User: What is the target, and where does the binder sit?

Model: It is a gene transfer agent family protein from Sphingomonadaceae, possibly a single domain of it. The site spans helices, strands and loops, mixing hydrophobic patches with many acidic side chains.

User: Here is the target: MQTHRDIDFGDGTYTFRLTMAGIIAIEEKCNARIGAVHRHLLAGRYANEKADFGYSLEGDYGAVELLEICRQGLIGGGAGFSDGREIKMSDYLATHLVRTYLHPENGNPLMKAWDLATAIVQACVIGYEPEVEAQKKSQPRRKTKARTGTAGARS

And the starting design, a 68-residue minibinder with two helices: GKSRAELEALLKKLKRILKALRKKYKAAKKAIKKAKKPTREQRQYADKLDFMIQIIKYFIGQVEAALA

Here is the predicted structure of the unmutated complex.
Amino acid sequence: MQTHRDIDFGDGTYTFRLTMAGIIAIEEKCNARIGAVHRHLLAGRYANEKADFGYSLEGDYGAVELLEICRQGLIGGGAGFSDGREIKMSDYLATHLVRTYLHPENGNPLMKAWDLATAIVQACVIGYEPEVEAQKKSQPRRKTKARTGTAGARS
Amino acid sequence: GKSRAELEALLKKLKRILKALRKKYKAAKKAIKKAKKPTREQRQYADKLDFMIQIIKYFIGQVEAALA
């Protein structure tokens, strides 16, 4: 059980994690409790028995929620890999990455931020266990800074 | 709101959706494992399937709690 995610995002793979400071910042900026934020993120999502998935017009997320969650996730995660190099995260860099890769005026549908923010908050609130096939051996734990940072779990 | 019969029907539907998502996830991970240079799109698709699986598992838990 982990409360962080390593996700392909922007120009690399970044660790996302909400600290208590990050949660408080989100609640203050959104004027909403984290439980309500979580419900907003889940509203309007659908999937069917053919494994098609998407969103409906009943979505209840706000742009401030989405962007601040992603920014605080980067800050709390603290690290990434881009162009073969380790990246140390900063408030400035997190703000820059969110602007560049999630702001609509830079060619990014808000759907990108919606999915990313939901993954971050789900890990924080419920915990995250990577999907794996049944296996007889233990699954090696990879460093959160590794470029192979998709779910770490082997099929 | 929903009756017990409606919740049981919803639970069965969610479990079928989960099975379908897991099948696609397994296939996507297998394709990545076979590729010499998996594309960014292949990795992102697998991540999106894992993301949806986590959401469906959460909803199943909510319905199961309501039926308890």
């Amino acid at each position: 059980m982990q409360t962080h995610r390593d996700i392909d995002f922007g120009d690399g793979t970044y660790t996302f994690r909400l600290t208590m400071a990050g949660i408080i910042a989100i609640e203050e900026k959104c004027n909403a409790r984290i439980g309500a934020v979580h419900r907003h993120l889940l509203a309007g999502r659908y999937a069917n028995e053919k494994a098609d998935f998407g969103y409906s017009l009943e979505g209840d997320y706000g742009a401030v929620e989405l962007l601040e969650i992603c920014r605080q996730g980067l800050i709390g995660g603290g690290a990434g890999f881009s162009d073969g190099r380790e990246i140390k995260m900063s408030d400035y860099l997190a703000t820059h990455l969110v602007r560049t890769y999630l702001h609509p005026e830079n060619g990014n549908p808000l759907m990108k931020a919606w999915d990313l923010a939901t993954a971050i908050v789900q890990a924080c609130v419920i915990g995250y266990e990577p999907e794996v096939e049944a296996q007889k051996k233990s699954q090696p734990r990879r460093k959160t800074k590794a470029r192979t940072g998709t779910a770490g779990a082997r099929s | 709101g929903k009756s017990r019969a409606e919740l049981e029907a919803l639970l069965k539907k969610l479990k079928r959706i989960l099975k379908a998502l897991r099948k696609k996830y397994k296939a996507a991970k297998k394709a990545i494992k076979k590729a010499k240079k998996p594309t960014r799109e292949q990795r992102q698709y697998a991540d999106k399937l894992d993301f949806m699986i986590q959401i469906i598992k959460y909803f199943i838990g909510q319905v199961e709690a309501a039926l308890a």

How are substitutions judged?

Model: Each design is compared with the current lead, initially the starting sequence. All structures and outcomes are computed, and none has been confirmed by experiment.

User: What does Phe51Leu do in the binder's second helix?

Model: Predicted binding is improved, making this the current lead. The phenylalanine rests against target Arg45, Asp115, Thr118 and Ala119, and leucine keeps all but Arg45. A smaller hydrophobic side chain probably fits this helical surface more comfortably.

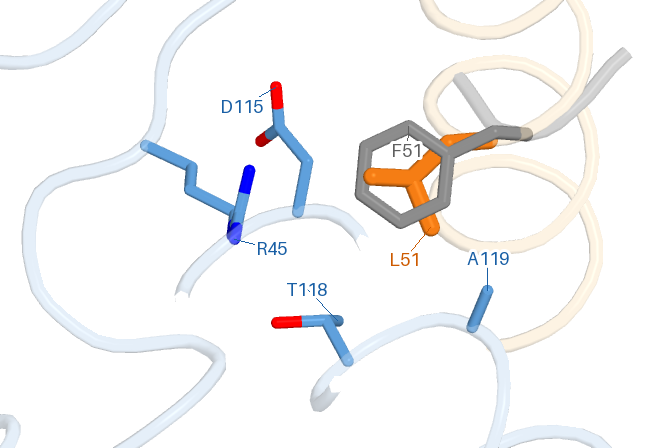
Phe51Leu beside target Arg45, Asp115, Thr118 and Ala119, with the old side chain gray, the new one orange and target residues blue. Here and below, any dashes link polar atoms that lie close in one sampled model; the discussion ignores those that don't recur across predictions.

User: And Ala66Gln, near the end of that helix?

Model: Predicted binding is essentially unchanged, so the current lead stays. Neither alanine nor glutamine makes lasting contact with the target.

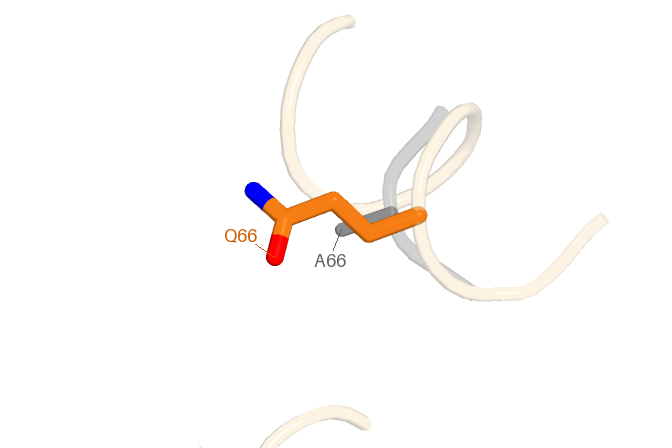
Ala66Gln, with no target residue near enough to be drawn.

User: How does Ile55Asn fare?

Model: It reduces predicted binding and is not kept. Isoleucine sits against target Leu42, whereas asparagine only grazes Leu42, Arg45, Thr118 and Gln122, and the binder shifts. A polar amide seems a poor replacement for hydrophobic packing here.

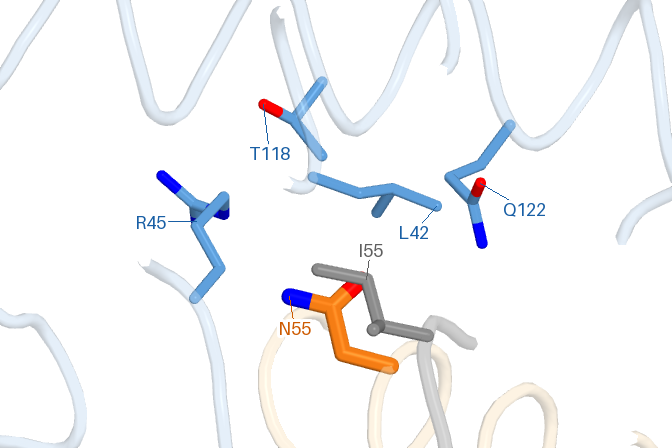
Ile55Asn near target Leu42, Arg45, Thr118 and Gln122.

User: What about Asp47Gln?

Model: Predicted binding is improved, and Gln47 joins the current lead. The aspartate hardly reaches target Ile7 and Asp8, while glutamine lies against Asp8 and hydrogen-bonds to its backbone. Removing a negative charge near that acidic residue may also help.

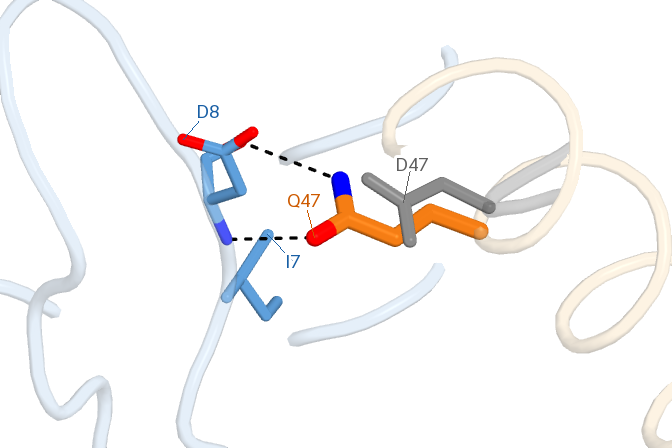
Asp47Gln beside target Ile7 and Asp8.

User: What happens with Lys29Arg/Asp50Tyr?

Model: Predicted binding is greatly reduced. Binder Asp50 forms a salt bridge with target Arg5 and a hydrogen bond with Tyr128. Tyrosine gives up both, instead lying against target Tyr128 and Glu131 and bonding to the Glu129 backbone. In the first helix, Arg29 loses the lysine's contact with target Glu133. Either substitution could contribute, and neither is kept.

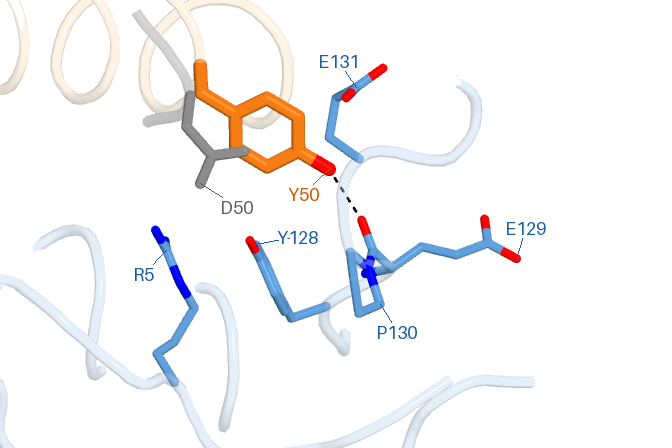
Asp50Tyr with target Arg5, Tyr128, Glu129 and Glu131.

User: And Gln54Tyr/Lys57Arg?

Model: This pair leaves predicted binding sharply reduced. Tyr54 trades the glutamine's contacts with target Tyr128 and the Glu129 backbone for a hydrogen bond to His38 and packing against Gln122 and Ile126. Arg57 loses the lysine's salt bridge to target Glu131, despite keeping its charge. Their effects cannot be separated.

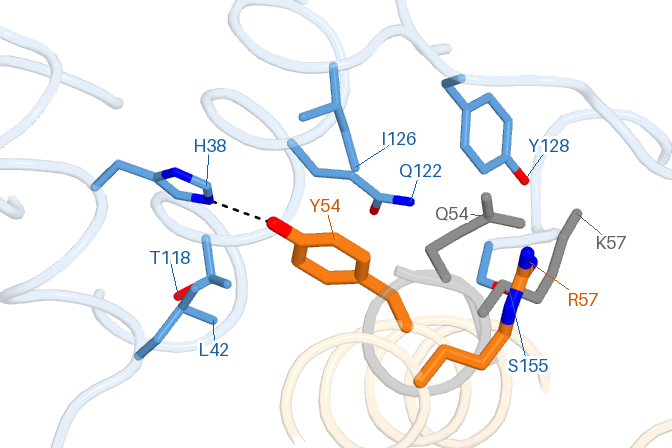
Gln54Tyr/Lys57Arg near target His38, Gln122, Ile126 and Tyr128.

User: What does Arg40His do?

Model: Predicted binding is about the same, so Arg40 stays. Histidine loses the arginine's hydrogen bond to the backbone of target Gly10, but binder Gln44 gains one to the backbone of target Asp8, which may compensate.

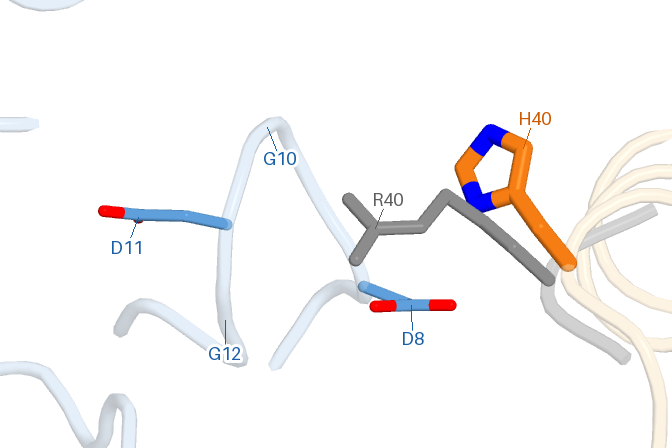
Arg40His near target Asp8, Gly10 and Asp11.

User: How about Gln54Met/Ile56Thr?

Model: With these two, predicted binding is improved, and both enter the current lead. Met54 gives up the bond to the target's Glu129 backbone but keeps Tyr128 and adds Gln122, as suits a flexible, nonpolar chain. Ile56 only brushes target Ala47, whereas threonine's hydroxyl bonds to target Tyr55. The first helix also rearranges its contacts, with binder Lys13, Leu14 and Ile17 meeting target Ala47, Tyr55 and Gly54 respectively. The credit belongs to the pair.

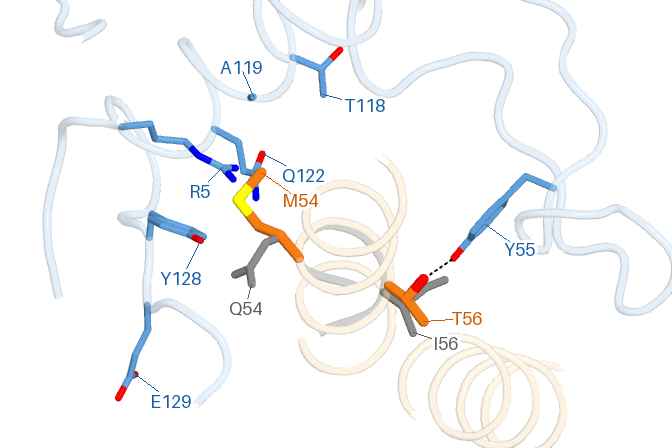
Gln54Met/Ile56Thr with target Tyr55, Gln122, Tyr128 and Glu129.

User: What comes of Gln47His/Ile53Glu?

Model: Predicted binding is heavily reduced. His47 still touches target Ile7 and Asp8 but lacks the glutamine's backbone hydrogen bond. Glu53 loses the isoleucine's packing against target Glu131, and binder Arg22 loses its salt bridge to that residue. Repulsion between the glutamates is plausible, though either substitution may be responsible.

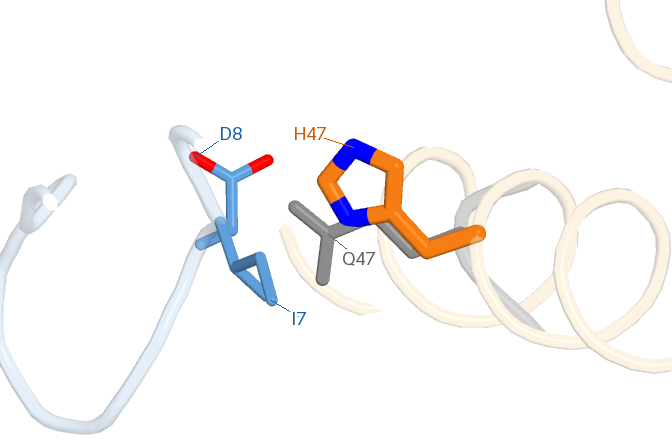
Gln47His beside target Ile7 and Asp8.

User: And Lys48His/Met54Gln?

Model: Here predicted binding is reduced. Lys48 lies against target Phe53 and forms a salt bridge with Asp115, while the shorter, mostly neutral histidine offers only a hydrogen bond to Asp115. Gln54 regains the bond to the target's Glu129 backbone but loses Gln122. Since both change together, this does not establish methionine's own contribution.

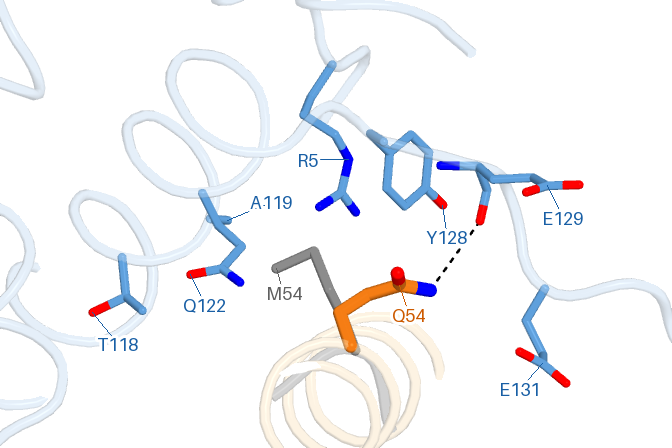
Met54Gln with target Gln122, Tyr128 and Glu129.

User: What does Asp50Leu do?

Model: Predicted binding is greatly reduced. Leucine still lies against target Tyr128, but can neither hydrogen-bond to it nor pair with Arg5. The first helix also loses its recently gained contacts. Similar size apparently cannot replace the aspartate's polar interactions.

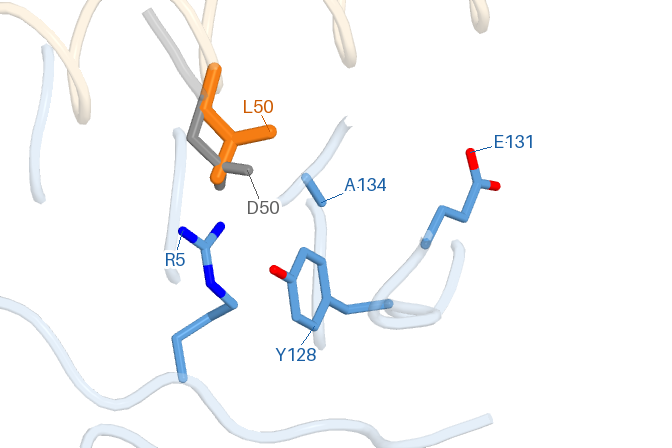
Asp50Leu near target Arg5, Tyr128 and Glu131.

User: And Asp50Leu/Thr56Tyr?

Model: Again predicted binding is far reduced. Leu50 lacks the same polar bonds, while the bulky Tyr56 exchanges the hydrogen bond to target Tyr55 for packing and a backbone bond at Ala47, and the binder moves. Asp50Leu is already costly alone, so this says little about Tyr56.

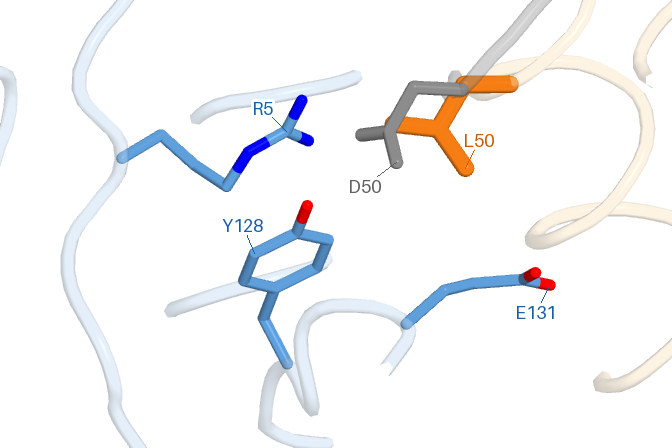
Asp50Leu with target Arg5, Tyr128 and Glu131.

User: What about Tyr45Glu in the binder's second helix?

Model: It leaves predicted binding much reduced. The tyrosine rests against target Phe53, whereas glutamate makes no lasting contact. The binder shifts and several first-helix contacts disappear, suggesting that this aromatic pairing helps hold it in position.

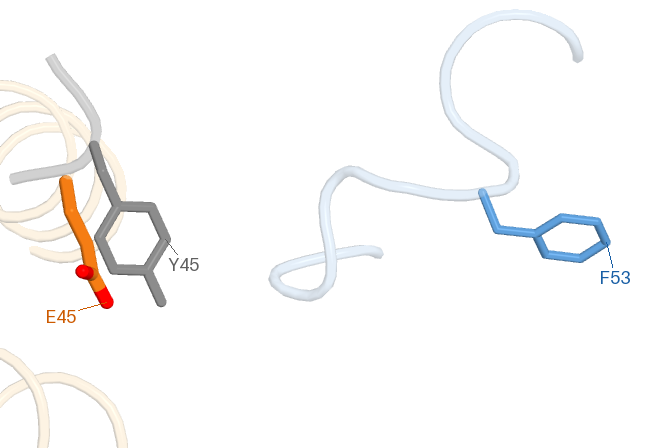
Tyr45Glu beside target Phe53.

User: How does Arg22Glu/Asp50Leu compare?

Model: Predicted binding is strongly reduced. Reversing the charge at binder position 22 removes a salt bridge to target Glu131, and Leu50 scarcely reaches target Arg5 or Tyr128. Given the cost of Asp50Leu by itself, the effect of Glu22 remains uncertain.

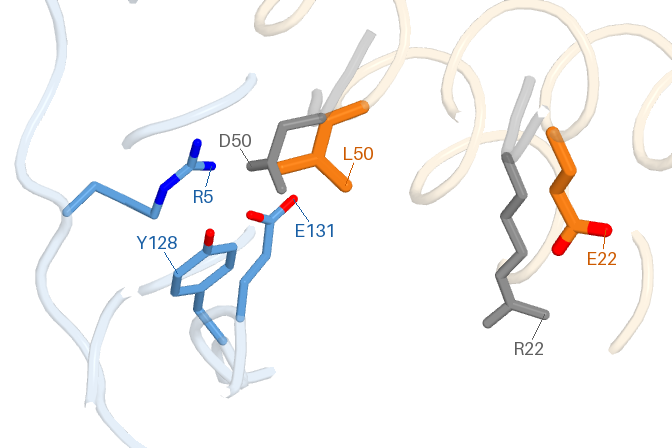
Asp50Leu from the Arg22Glu/Asp50Leu design, near target Arg5, Tyr128 and Glu131.

User: What happens with Met54Glu?

Model: The result is greatly reduced predicted binding. Glutamate keeps the methionine's contact with target Tyr128 but loses Gln122, and it brings a negative charge close to target Glu131. Repulsion is a likely cause, since the similarly shaped but neutral glutamine serves here in earlier leads.

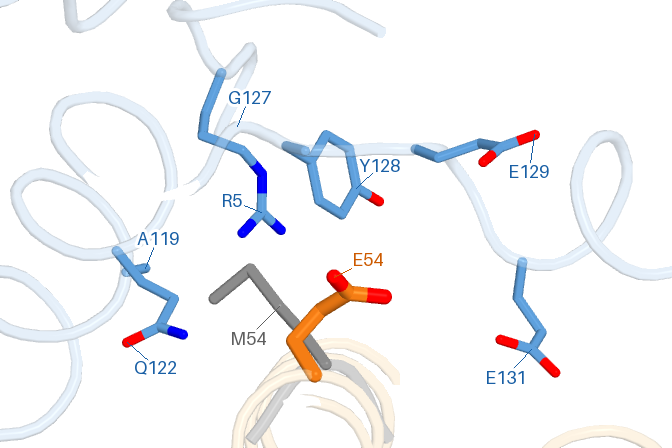
Met54Glu with target Gln122, Tyr128 and Glu131.

User: And Asp50Thr?

Model: Predicted binding is sharply reduced. Threonine hydrogen-bonds to target Arg5, but the salt bridge and the contacts with Tyr128 vanish, and the binder shifts. Together with the leucine and tyrosine designs, this suggests that the position needs a carboxylate able to engage both partners.

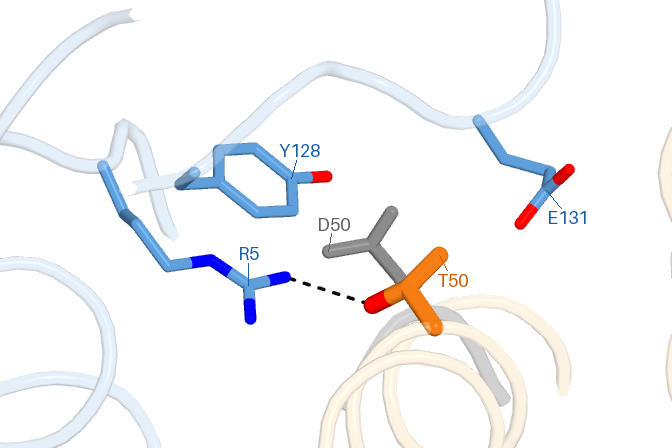
Asp50Thr near target Arg5, Tyr128 and Glu131.

User: What does Leu14Met do in the first helix?

Model: It reduces predicted binding. Leucine sits against target Tyr55, while methionine finds no stable partner. Both are hydrophobic, so leucine's branched shape may be what suits the ring.

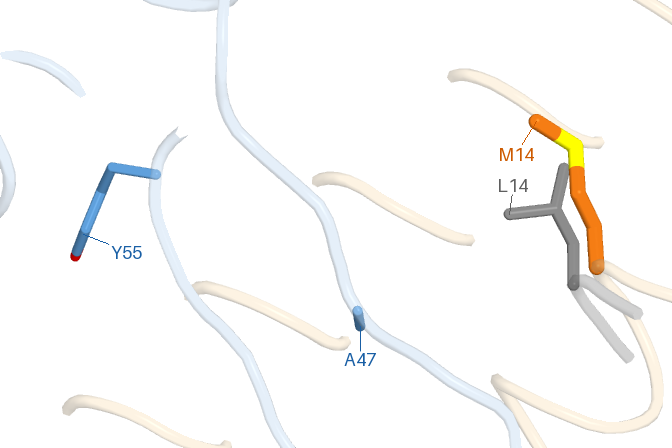
Leu14Met near target Ala47 and Tyr55.

User: How about Tyr58Val?

Model: Predicted binding is heavily reduced. The tyrosine spans target Leu42 and Ile126, but valine reaches only Ile126, and binder Leu14 loses its contact with target Tyr55. Valine is probably too small to cover this hydrophobic patch.

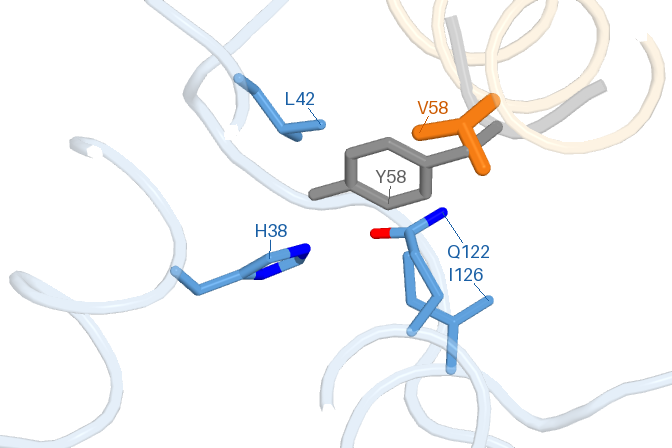
Tyr58Val with target Leu42 and Ile126.

User: And Lys24Leu?

Model: With this substitution, predicted binding is greatly reduced. Lysine hydrogen-bonds to the backbone of target Asp52, whereas leucine lies against Phe53. Binder Lys13, Leu14 and Arg16 also lose packing contacts, although Lys13 gains a salt bridge to target Glu49. The lysine may help align the first helix along this loop.

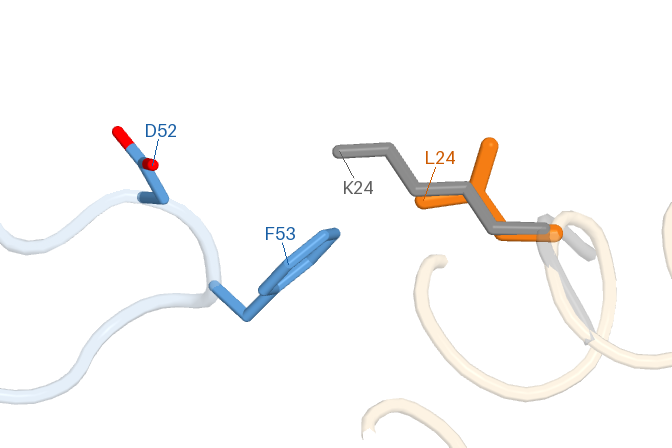
Lys24Leu beside target Asp52 and Phe53.

User: Which design is best overall?

Model: It is the current lead, carrying Asp47Gln/Phe51Leu/Gln54Met/Ile56Thr. Its predicted binding is greatly improved over the start, and its interface is modelled with confidence.

The sequence is: GKSRAELEALLKKLKRILKALRKKYKAAKKAIKKAKKPTREQRQYAQKLDLMIMITKYFIGQVEAALA

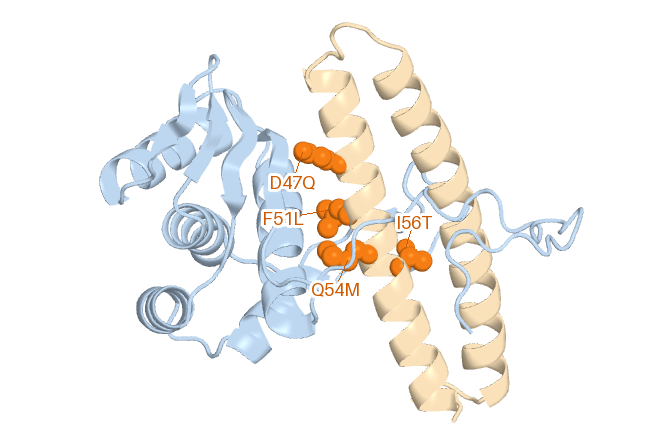
The final complex, with the target pale blue, the binder pale orange and side chains differing from the start as orange spheres.

User: What does this target want from a binder?

Model: The predictions favor a hydrophobic second-helix face held in place by specific polar bonds. Binder Asp50 has the most consistent support, engaging target Arg5 and Tyr128. The favored packing comes from aromatic residues at binder position 45, against target Phe53, and position 58, across target Leu42 and Ile126, along with aliphatic Leu51 and Ile55.

At the edges, they favor neutral Gln47 against target Asp8, binder Lys24 reaching the target's Asp52 backbone, and binder Leu14 against target Tyr55. Met54 and Thr56 are favored as a pair. Binder Arg22, Lys48 and Lys57 supply salt bridges to the target's acidic residues, though none is tested alone, while positions 40 and 66 tolerate the substitutions tried.

The predictions argue against replacing Asp50, placing acidic side chains near target Glu131, shrinking Tyr58, or putting asparagine at binder position 55 or glutamate at position 45.